Mutating an antibody Fv against aegerolysin Aa-Pri1

Target, aegerolysin Aa-Pri1 from Sparassis (possibly one domain of it): MGYSQWVSITLQNSSGQDIQTANVNLPWGKFYADDNKGRDIPASSVVDQDVPAGDSFTVYSCGREDSPTGTEGSFDVVDASSGAVIRTISWHCPYVGDNTFKLLDSNDAWAVDTSGFSQHGALGQITVAFSQF

Starting Fv: VH: EVQLQESGPSLVKPSQTLSLTCSVTGDSVADDVYSWIRKFPGNKLEYMGYIDDDGRTYYHPSLKSRISITRDTSKNQHYLQLSSVTTEDTATYYCANNGGEYWGEGTLVTVSA VL: DIVLTQSPATLSVTPGDSVSLSCRASQSVHRFFHWYQQKSHESPRLLIKYISELNSGIPSRFSGSGSGTDFTLSINSVETEDFGMYFCQQVLTLPITFGGGTKLEIK

This is the structural model for those sequences.
Amino acid sequence: MGYSQWVSITLQNSSGQDIQTANVNLPWGKFYADDNKGRDIPASSVVDQDVPAGDSFTVYSCGREDSPTGTEGSFDVVDASSGAVIRTISWHCPYVGDNTFKLLDSNDAWAVDTSGFSQHGALGQITVAFSQF
Amino acid sequence: EVQLQESGPSLVKPSQTLSLTCSVTGDSVADDVYSWIRKFPGNKLEYMGYIDDDGRTYYHPSLKSRISITRDTSKNQHYLQLSSVTTEDTATYYCANNGGEYWGEGTLVTVSA
Amino acid sequence: DIVLTQSPATLSVTPGDSVSLSCRASQSVHRFFHWYQQKSHESPRLLIKYISELNSGIPSRFSGSGSGTDFTLSINSVETEDFGMYFCQQVLTLPITFGGGTKLEIK
């Protein structure tokens, strides 16, 4: 049940600057390794992760096997040099109801595009592409 | 529109295996989590277990030794088997989707000699 | 297992009355709490999800409130089609559990 509520978030850094994950919150669900929802990873494997210019980094989350609460969480993507928030990524893949995926805290120096969102079922594989003006 | 329909025998003898089918239309059994729930005489509801979109199962601990939930994605069906039944297993059996938005009509199964 | 205790067991009312049904959880279920209706000879029908969110197609005379361990289903001006059983459900932990039900019947 819980493994059926999942999201894969790929941070695609198409800029000349390094970006970093920060301020990770996961009130419901768990993070997991790659294609293995049975392999839990701690929030420390997700927070403060560098995404160098031209690289990608993927965050995986699903519901817990023992709870039908789905996955709900957020993290910041920051400019690694300044610490300025580029966007806050927020998701909810519930047991009941529609999925949500939001980018908050707009930063005018960055263009950010999102693709792959699914309103029903699993959130699916989502790409968030970062570039600078 | 999603529709679910239970089918199977209405009368089962003690010690036999109860076998029910849930037929799904308007959605794929491979795309959602499907559950079995039963309602006893006296209006008590019991969540029996589920099969998820990857074919993984969960069973209520009190039933784990005698329950099996399986699926056939080509027929768009999932199945309940409950072995070694007793009169205590007399209930109306329902299948439902993830979250309980869609329920089958239910089928009364009586366990009697 | 999380035990849900519903009260009253039976509630006899006249159409047009406003009523409240209670459900208490043995431990906090946070917002992972739903209400179902089941009329005679019908399947359970999801009424309210996540304490207070009306399911699609449910009339606005139904409402839900509460938090943590104490939850209330309210029906403003009961209609004749509202008579039947009402069940609460928690979905925080497996096994998913239901309350014993409240029968809403005509006086």

All structures and binding effects here are computed predictions, and none is a laboratory measurement. Numbering runs sequentially along each chain and follows no antibody scheme. Binder residues carry VH or VL, and residues without a chain label belong to the target.

The site is mostly loops. In the starting model, VH meets the target's N-terminus, from Met1 to Ser4, and also reaches Tyr95. VL covers Trp28, the loop from Asp66 to Thr69, the strand residue Glu72, and Tyr95 and Val96. Each mutant is built on the template, meaning the best design so far, and compared with it.

Mutant 1. The binder is modified through VH Tyr50 to Val and VL His30 to Trp, and its predicted affinity falls sharply. In the template, VH Tyr50 lies against Met1 and hydrogen-bonds to its backbone, while VL His30 rests on Trp28. Valine has neither the reach nor the hydroxyl of tyrosine, and tryptophan needs more room than histidine. Either could matter, but the mutant has no reliable pose to show which.

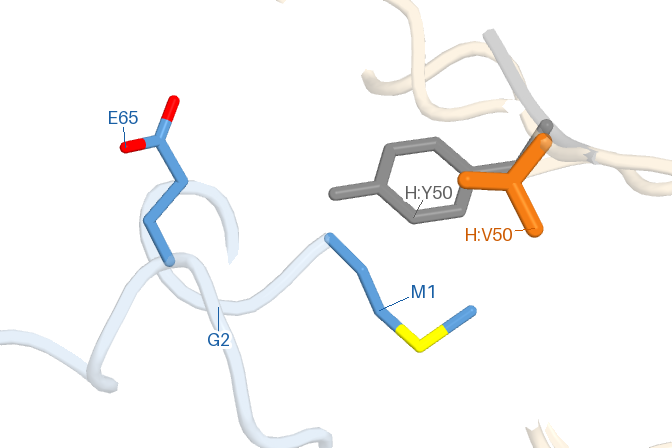
VH Tyr50 to Val, laid onto the template's pose near Met1, Gly2 and Glu65, with the old side chain gray, the new one orange and the target's residues blue. Only one of the repeated predictions is pictured each time, with dashes for its possible hydrogen bonds; the description keeps to bonds found in a majority of the models.

Mutant 2. VH Asp53 to Ala with VL Tyr50 to Gln seems to diminish predicted affinity. VH Asp53 hydrogen-bonds to Ser4, which alanine's methyl group cannot do. VL Tyr50 packs against Val96 and bonds to its backbone; glutamine can form hydrogen bonds but offers no flat face to a nonpolar neighbor. The new contacts are uncertain, and the two costs cannot be separated.

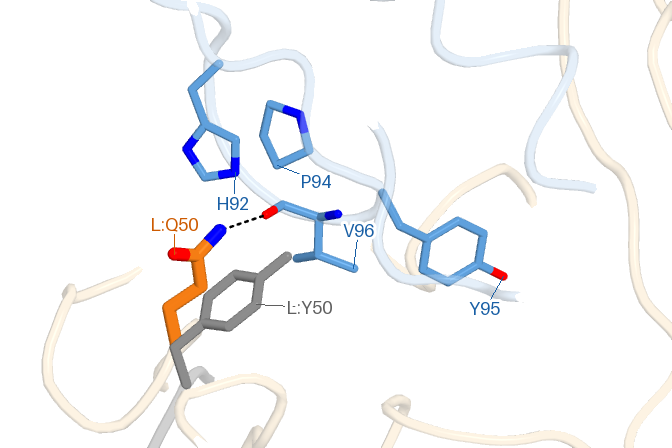
VL Tyr50 to Gln, shown with His92, Pro94, Tyr95 and Val96.

Mutant 3. The modelled grip of the VL Leu92 to Asp mutant on the target loosens. In the template, this CDR-L3 leucine lies against Trp28 while its backbone bonds to Ser67. The mutant cannot be placed with confidence, but the likely cost is a carboxylate, which prefers water, replacing a hydrocarbon side chain beside an indole ring.

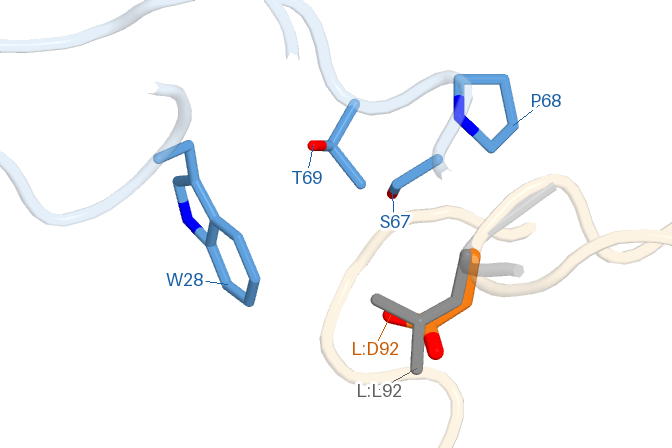
VL Leu92 to Asp, shown with Trp28, Ser67, Pro68 and Thr69.

Mutant 4. Calculations indicate that VL Arg31 to Lys, VL Tyr50 to Gly and VL Thr93 to Pro together strongly disfavor complex formation. VL Arg31 forms a salt bridge with Glu72, and lysine keeps the charge with a different reach and geometry. Glycine removes the whole ring that meets Val96. VL Thr93 only grazes Asp66 and Pro68, though proline could constrain CDR-L3. No dependable pose emerges, so these remain possibilities.

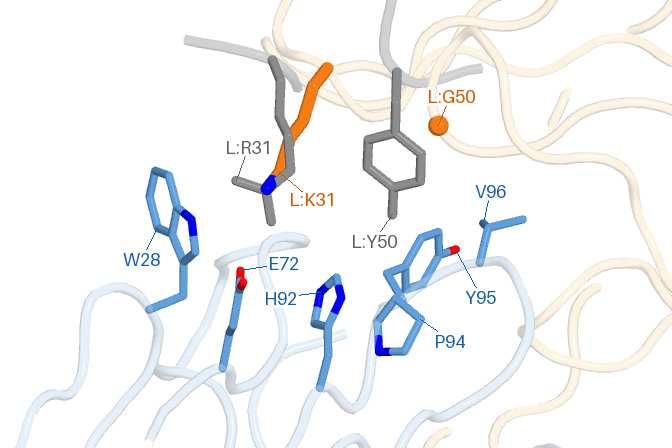
VL Arg31 to Lys and VL Tyr50 to Gly, shown with Trp28, Glu72, His92 and Pro94 to Val96.

Mutant 5. Against the template, VH Asn98 to Asp with VL Tyr50 to Trp is predicted to give a poorer binder. VH Asn98 touches Tyr95 and hydrogen-bonds to its backbone. Aspartate is similar in shape, but gives up the amide donor and adds a charge. Tryptophan keeps VL position 50 aromatic, yet is wider and lacks the hydroxyl. With the pose unresolved, neither can be singled out.

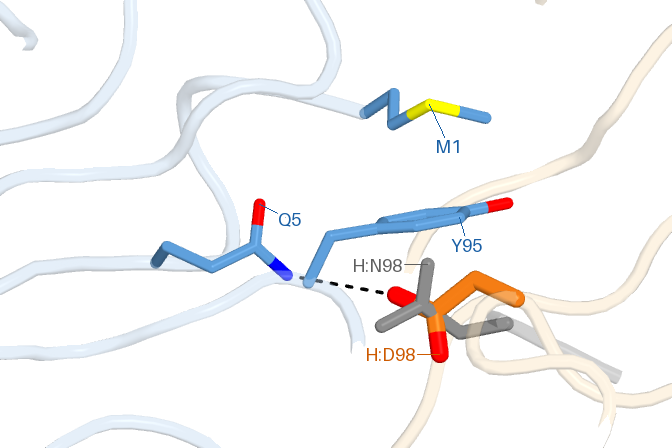
VH Asn98 to Asp, shown with Met1, Gln5 and Tyr95.

Mutant 6. With VH Gly55 to Ala and VH Asn98 to Phe, predicted affinity rises. VH position 55 has no lasting contact before or after. VH Phe98, in CDR-H3, gives up the asparagine's hydrogen bond and spreads across Met1, Pro68, Tyr95 and Val96, a largely nonpolar patch well suited to a ring. Meanwhile, VL Leu94 loses its backbone bond to Asp66 and VL Ile96 leaves Pro68. The added packing plausibly outweighs these losses, although an indirect effect of the alanine is not excluded. This mutant becomes the template.

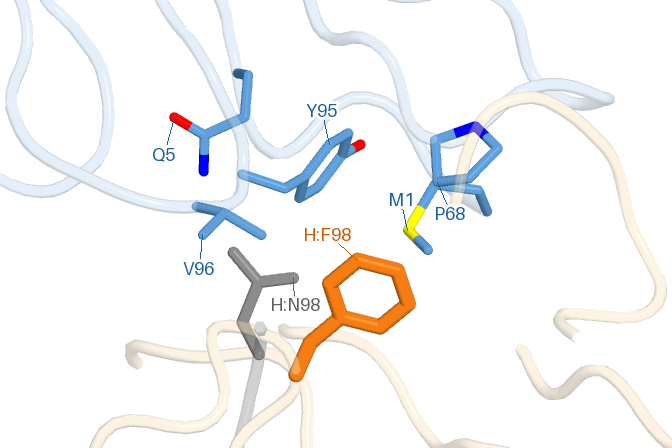
VH Asn98 to Phe, shown with Met1, Gln5, Pro68, Tyr95 and Val96.

Mutant 7. VH Arg56 to Lys with VH Phe98 to Ser appears to weaken binding in the model. VH Arg56 only brushes Gly2 and Tyr3, and lysine makes no consistent contact. Serine keeps Tyr95 but no longer packs against Met1, Pro68 or Val96. VH Glu101 gains a bond to the Gly97 backbone and VL Ile96 returns to Pro68, apparently without making up the difference. The missing ring is the likelier cause, and the template stays.

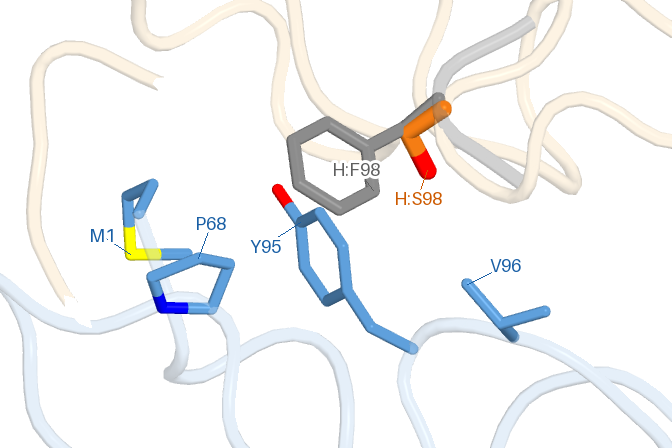
VH Phe98 to Ser, shown with Met1, Pro68, Tyr95 and Val96.

Mutant 8. The predicted grip of the mutant carrying VH Glu101 to Arg, VL Val91 to Ala and VL Thr93 to Leu tightens. VH Glu101 has no stable contact, whereas the arginine just reaches Asp98 and His120, so the charge reversal may suit the nearby aspartate. VL position 91 skims Pro68 and now Thr69 too, and VL position 93 extends its light contact from Pro68 to Asp66 and Ser67. VL Ile96 regains its packing against Pro68. These modest changes do not clearly explain the gain. All three mutations enter the template.

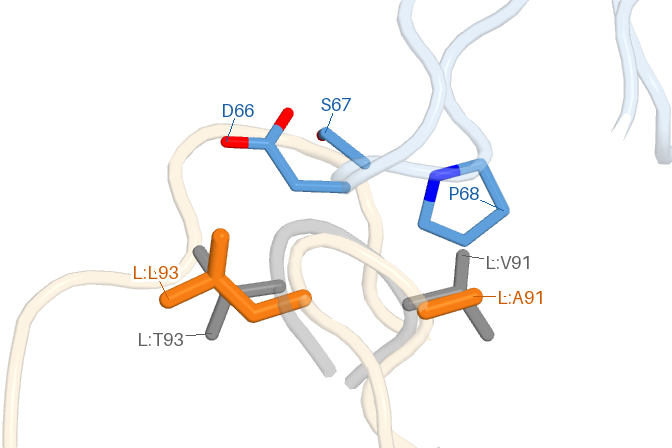
VL Thr93 to Leu and VL Val91 to Ala, shown with Asp66, Ser67 and Pro68.

Mutant 9. Calculations indicate that VH Phe98 to Asn with VL Ala91 to Phe heavily disfavors the complex. VH Phe98 packs against Pro68 and Tyr95 in the template, while the asparagine only grazes Tyr95 and Val96. The new VL Phe91 takes over both of the old ring's partners. VH Val33 gains Met1 and VL Leu94 recovers its bond to Asp66, but VL Arg31 loses a hydrogen bond to His92. The contacts alone do not explain so large a drop; a ring arriving from VL may fit this space less well.

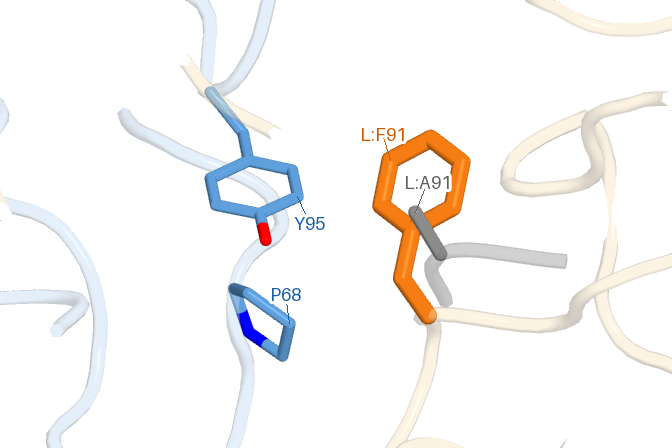
VL Ala91 to Phe, shown with Pro68 and Tyr95.

Mutant 10. Against the template, VL Leu93 to Ala is predicted to leave binding essentially unchanged. The leucine's faint contact with Asp66, Ser67 and Pro68 shrinks to Pro68 alone, and VL Ile96 stops packing on that proline. Bulk at VL position 93 therefore seems dispensable, which suggests that the leucine's size is not behind the gain in mutant 8. The template keeps VL Leu93.

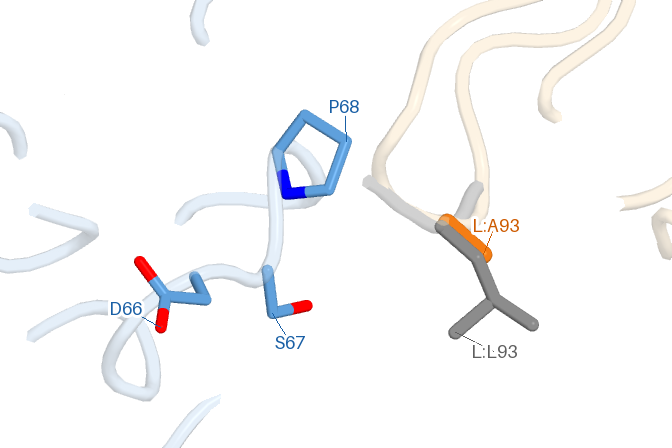
VL Leu93 to Ala, shown with Asp66, Ser67 and Pro68.

Mutant 11. The binder is modified through VH Val33 to Phe, and its computed affinity rises. This CDR-H1 valine scarcely reaches Ser4 and Tyr95, whereas phenylalanine packs against Ser4 and Gly121. Such small residues leave room for a ring to approach the target's backbone. VH Asp32 also settles against His120 and VH Asp52 hydrogen-bonds to Ser4, while VH Phe98 leaves Pro68 and VL Arg31 loses its bond to His92. The gain probably reflects both the ring's own packing and the neighboring contacts that form with it. This mutant becomes the template.

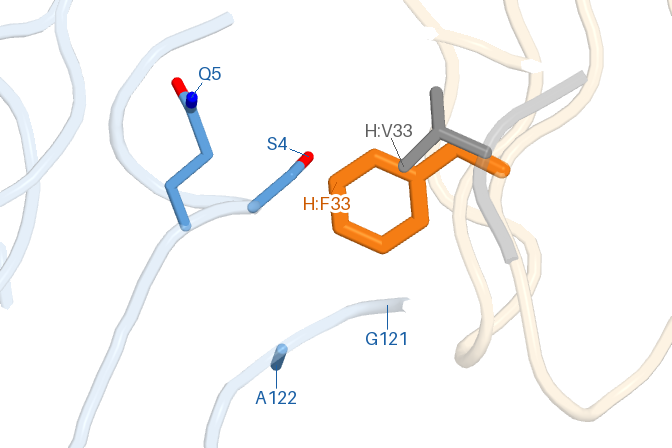
VH Val33 to Phe, with the old binder laid onto the new pose, shown with Ser4, Gln5, Gly121 and Ala122.

Mutant 12. VH Phe98 to Leu, VL Phe32 to Trp and VL Ile96 to Leu together seem to diminish predicted affinity greatly. In the template, VH Phe98 lies against Gln5 and Tyr95, with a backbone bond to the latter. VL Phe32 meets Trp28 and Thr69, and VL Ile96 meets Pro68 and Tyr95. Each replacement stays hydrophobic but changes size or shape, suggesting that nonpolar character alone is insufficient. The mutant's placement is too uncertain to locate the problem.

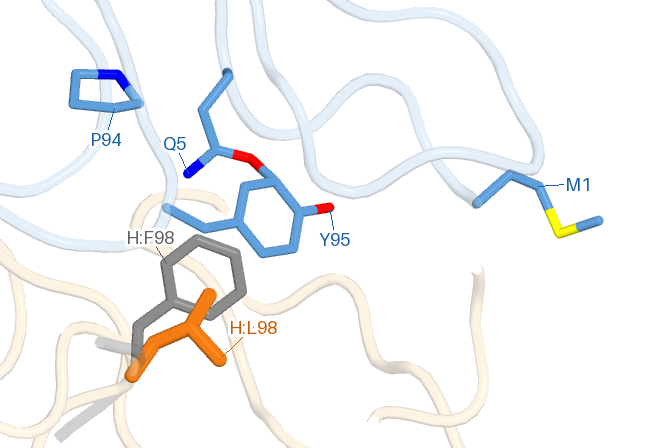
VH Phe98 to Leu, shown with Met1, Gln5, Pro94 and Tyr95.

Mutant 13. With VH Gly99 to Ile, VL Leu94 to Val and VL Ile96 to Val, the modelled grip loosens markedly. VH Gly99 sits just within reach of Tyr95 and Val96, where a branched side chain may not fit. VL Leu94 packs against Met1 and Asp66 to Pro68 and shares a backbone hydrogen bond with Asp66. The valines shorten both that leucine and the isoleucine against Pro68 and Tyr95. Crowding and lost packing are both plausible, with no trustworthy pose to distinguish them.

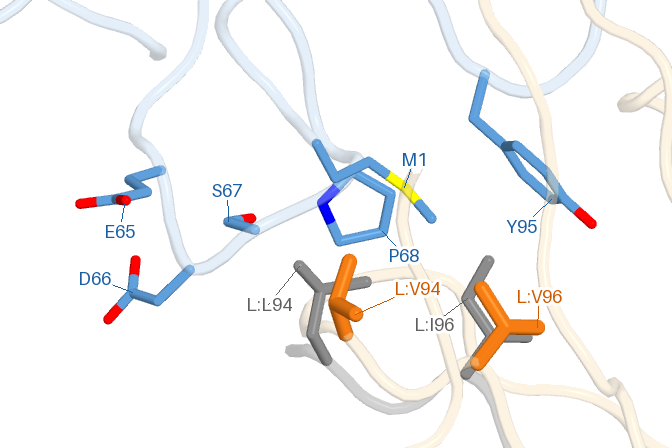
VL Leu94 to Val and VL Ile96 to Val, laid onto the template's pose near Met1, Glu65 to Pro68, and Tyr95.

Mutant 14. Calculations indicate that VH Asp32 to Ser with VH Phe98 to Asp strongly disfavors binding. Serine loses the contact with His120. The new aspartate only brushes Tyr95, Val96 and Gly121, without the ring's packing or the backbone bond. VH Phe33 shifts from Ser4 and Gly121 to Tyr95, VH Asp52 loses its bond to Ser4, and VL Tyr50 gains Pro94. The pair seems to undo much of the arrangement formed in mutant 11.

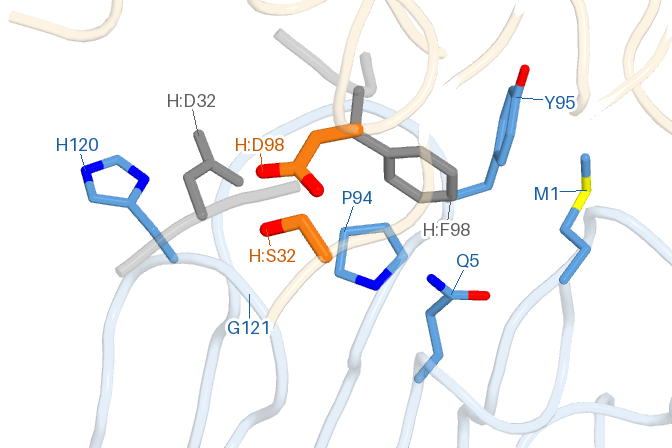
VH Phe98 to Asp and VH Asp32 to Ser, shown with Met1, Gln5, Pro94, Tyr95, His120 and Gly121.

Mutant 15. Against the template, VH Tyr50 to Arg, VL Phe32 to Thr and VL Lys49 to Trp are predicted to give a much poorer binder. Arginine preserves the tyrosine's contacts with Met1 but loses its packing and hydrogen bond with Ser4. Threonine still meets Trp28 and Thr69, with less surface to offer. The framework tryptophan keeps Val96 and adds Gly97. Elsewhere, the VL Arg31 salt bridge to Glu72 disappears, as do the hydrogen bonds from VH Phe98 to Tyr95 and VL Tyr50 to Val96. These scattered losses suggest that the Fv sits differently.

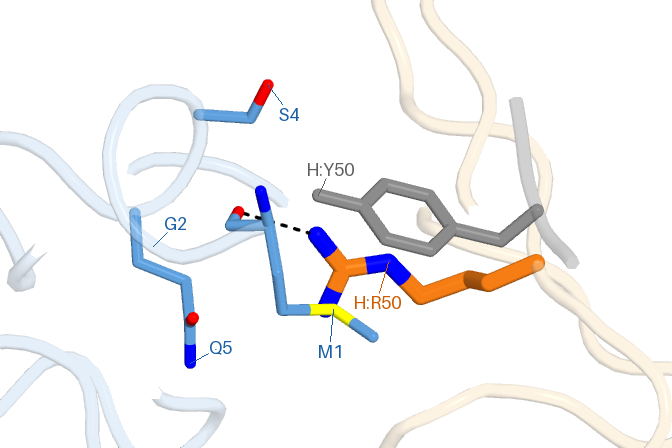
VH Tyr50 to Arg, shown with Met1, Gly2, Ser4 and Gln5.

Mutant 16. The binder is modified through VL Leu94 to Phe, and its predicted affinity falls steeply. The leucine fits among Met1, Asp66, Ser67 and Pro68, with its backbone bonded to Asp66. A larger, rigid ring may crowd this space and pull the backbones apart. That is an inference, since the mutant finds no convincing pose.

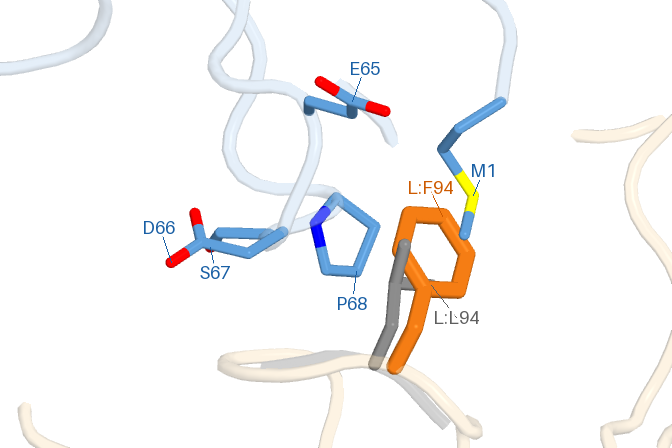
VL Leu94 to Phe, shown with Met1 and Glu65 to Pro68.

The best design overall is mutant 11, with a confidently modelled interface and far better predicted binding than the start. It carries VH Val33 to Phe, VH Gly55 to Ala, VH Asn98 to Phe, VH Glu101 to Arg, VL Val91 to Ala and VL Thr93 to Leu.

Final Fv: VH: EVQLQESGPSLVKPSQTLSLTCSVTGDSVADDFYSWIRKFPGNKLEYMGYIDDDARTYYHPSLKSRISITRDTSKNQHYLQLSSVTTEDTATYYCANFGGRYWGEGTLVTVSA VL: DIVLTQSPATLSVTPGDSVSLSCRASQSVHRFFHWYQQKSHESPRLLIKYISELNSGIPSRFSGSGSGTDFTLSINSVETEDFGMYFCQQALLLPITFGGGTKLEIK

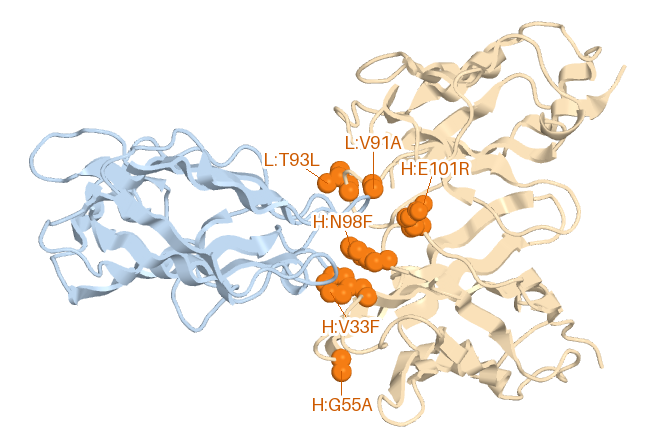
The whole final complex, with the target pale blue, the binder pale orange and the side chains that differ from the start as orange spheres.

The predictions favor aromatic side chains on the VH side: VH Phe33 against Ser4 and Gly121, VH Phe98 against Gln5 and Tyr95, and VH Tyr50 bonding to Met1 and Ser4. Only VH Phe33 is tested alone, though every mutant that replaces either of the others fares worse. VH Asp32, VH Asp52 and VH Asp53 add contacts with His120, Ser4 and Ala122, respectively.

On the VL side, the predictions favor a nonpolar side chain at position 92 against Trp28 and a leucine-sized one at position 94 against the Asp66 loop. With evidence only from combined mutations, they also favor keeping VL Arg31 paired with Glu72, VL Phe32 on Trp28, VL Tyr50 on Val96, VL Ile96 on Pro68 and Tyr95, and a small residue at VL position 91. VL position 93 accepts alanine or leucine. The clearest things to avoid are aspartate at VL position 92 and phenylalanine at VL position 94, followed by small polar or acidic residues at VH position 98. Added bulk is predicted to help where a side chain falls short of the target, and seems to hurt where the fit is already close.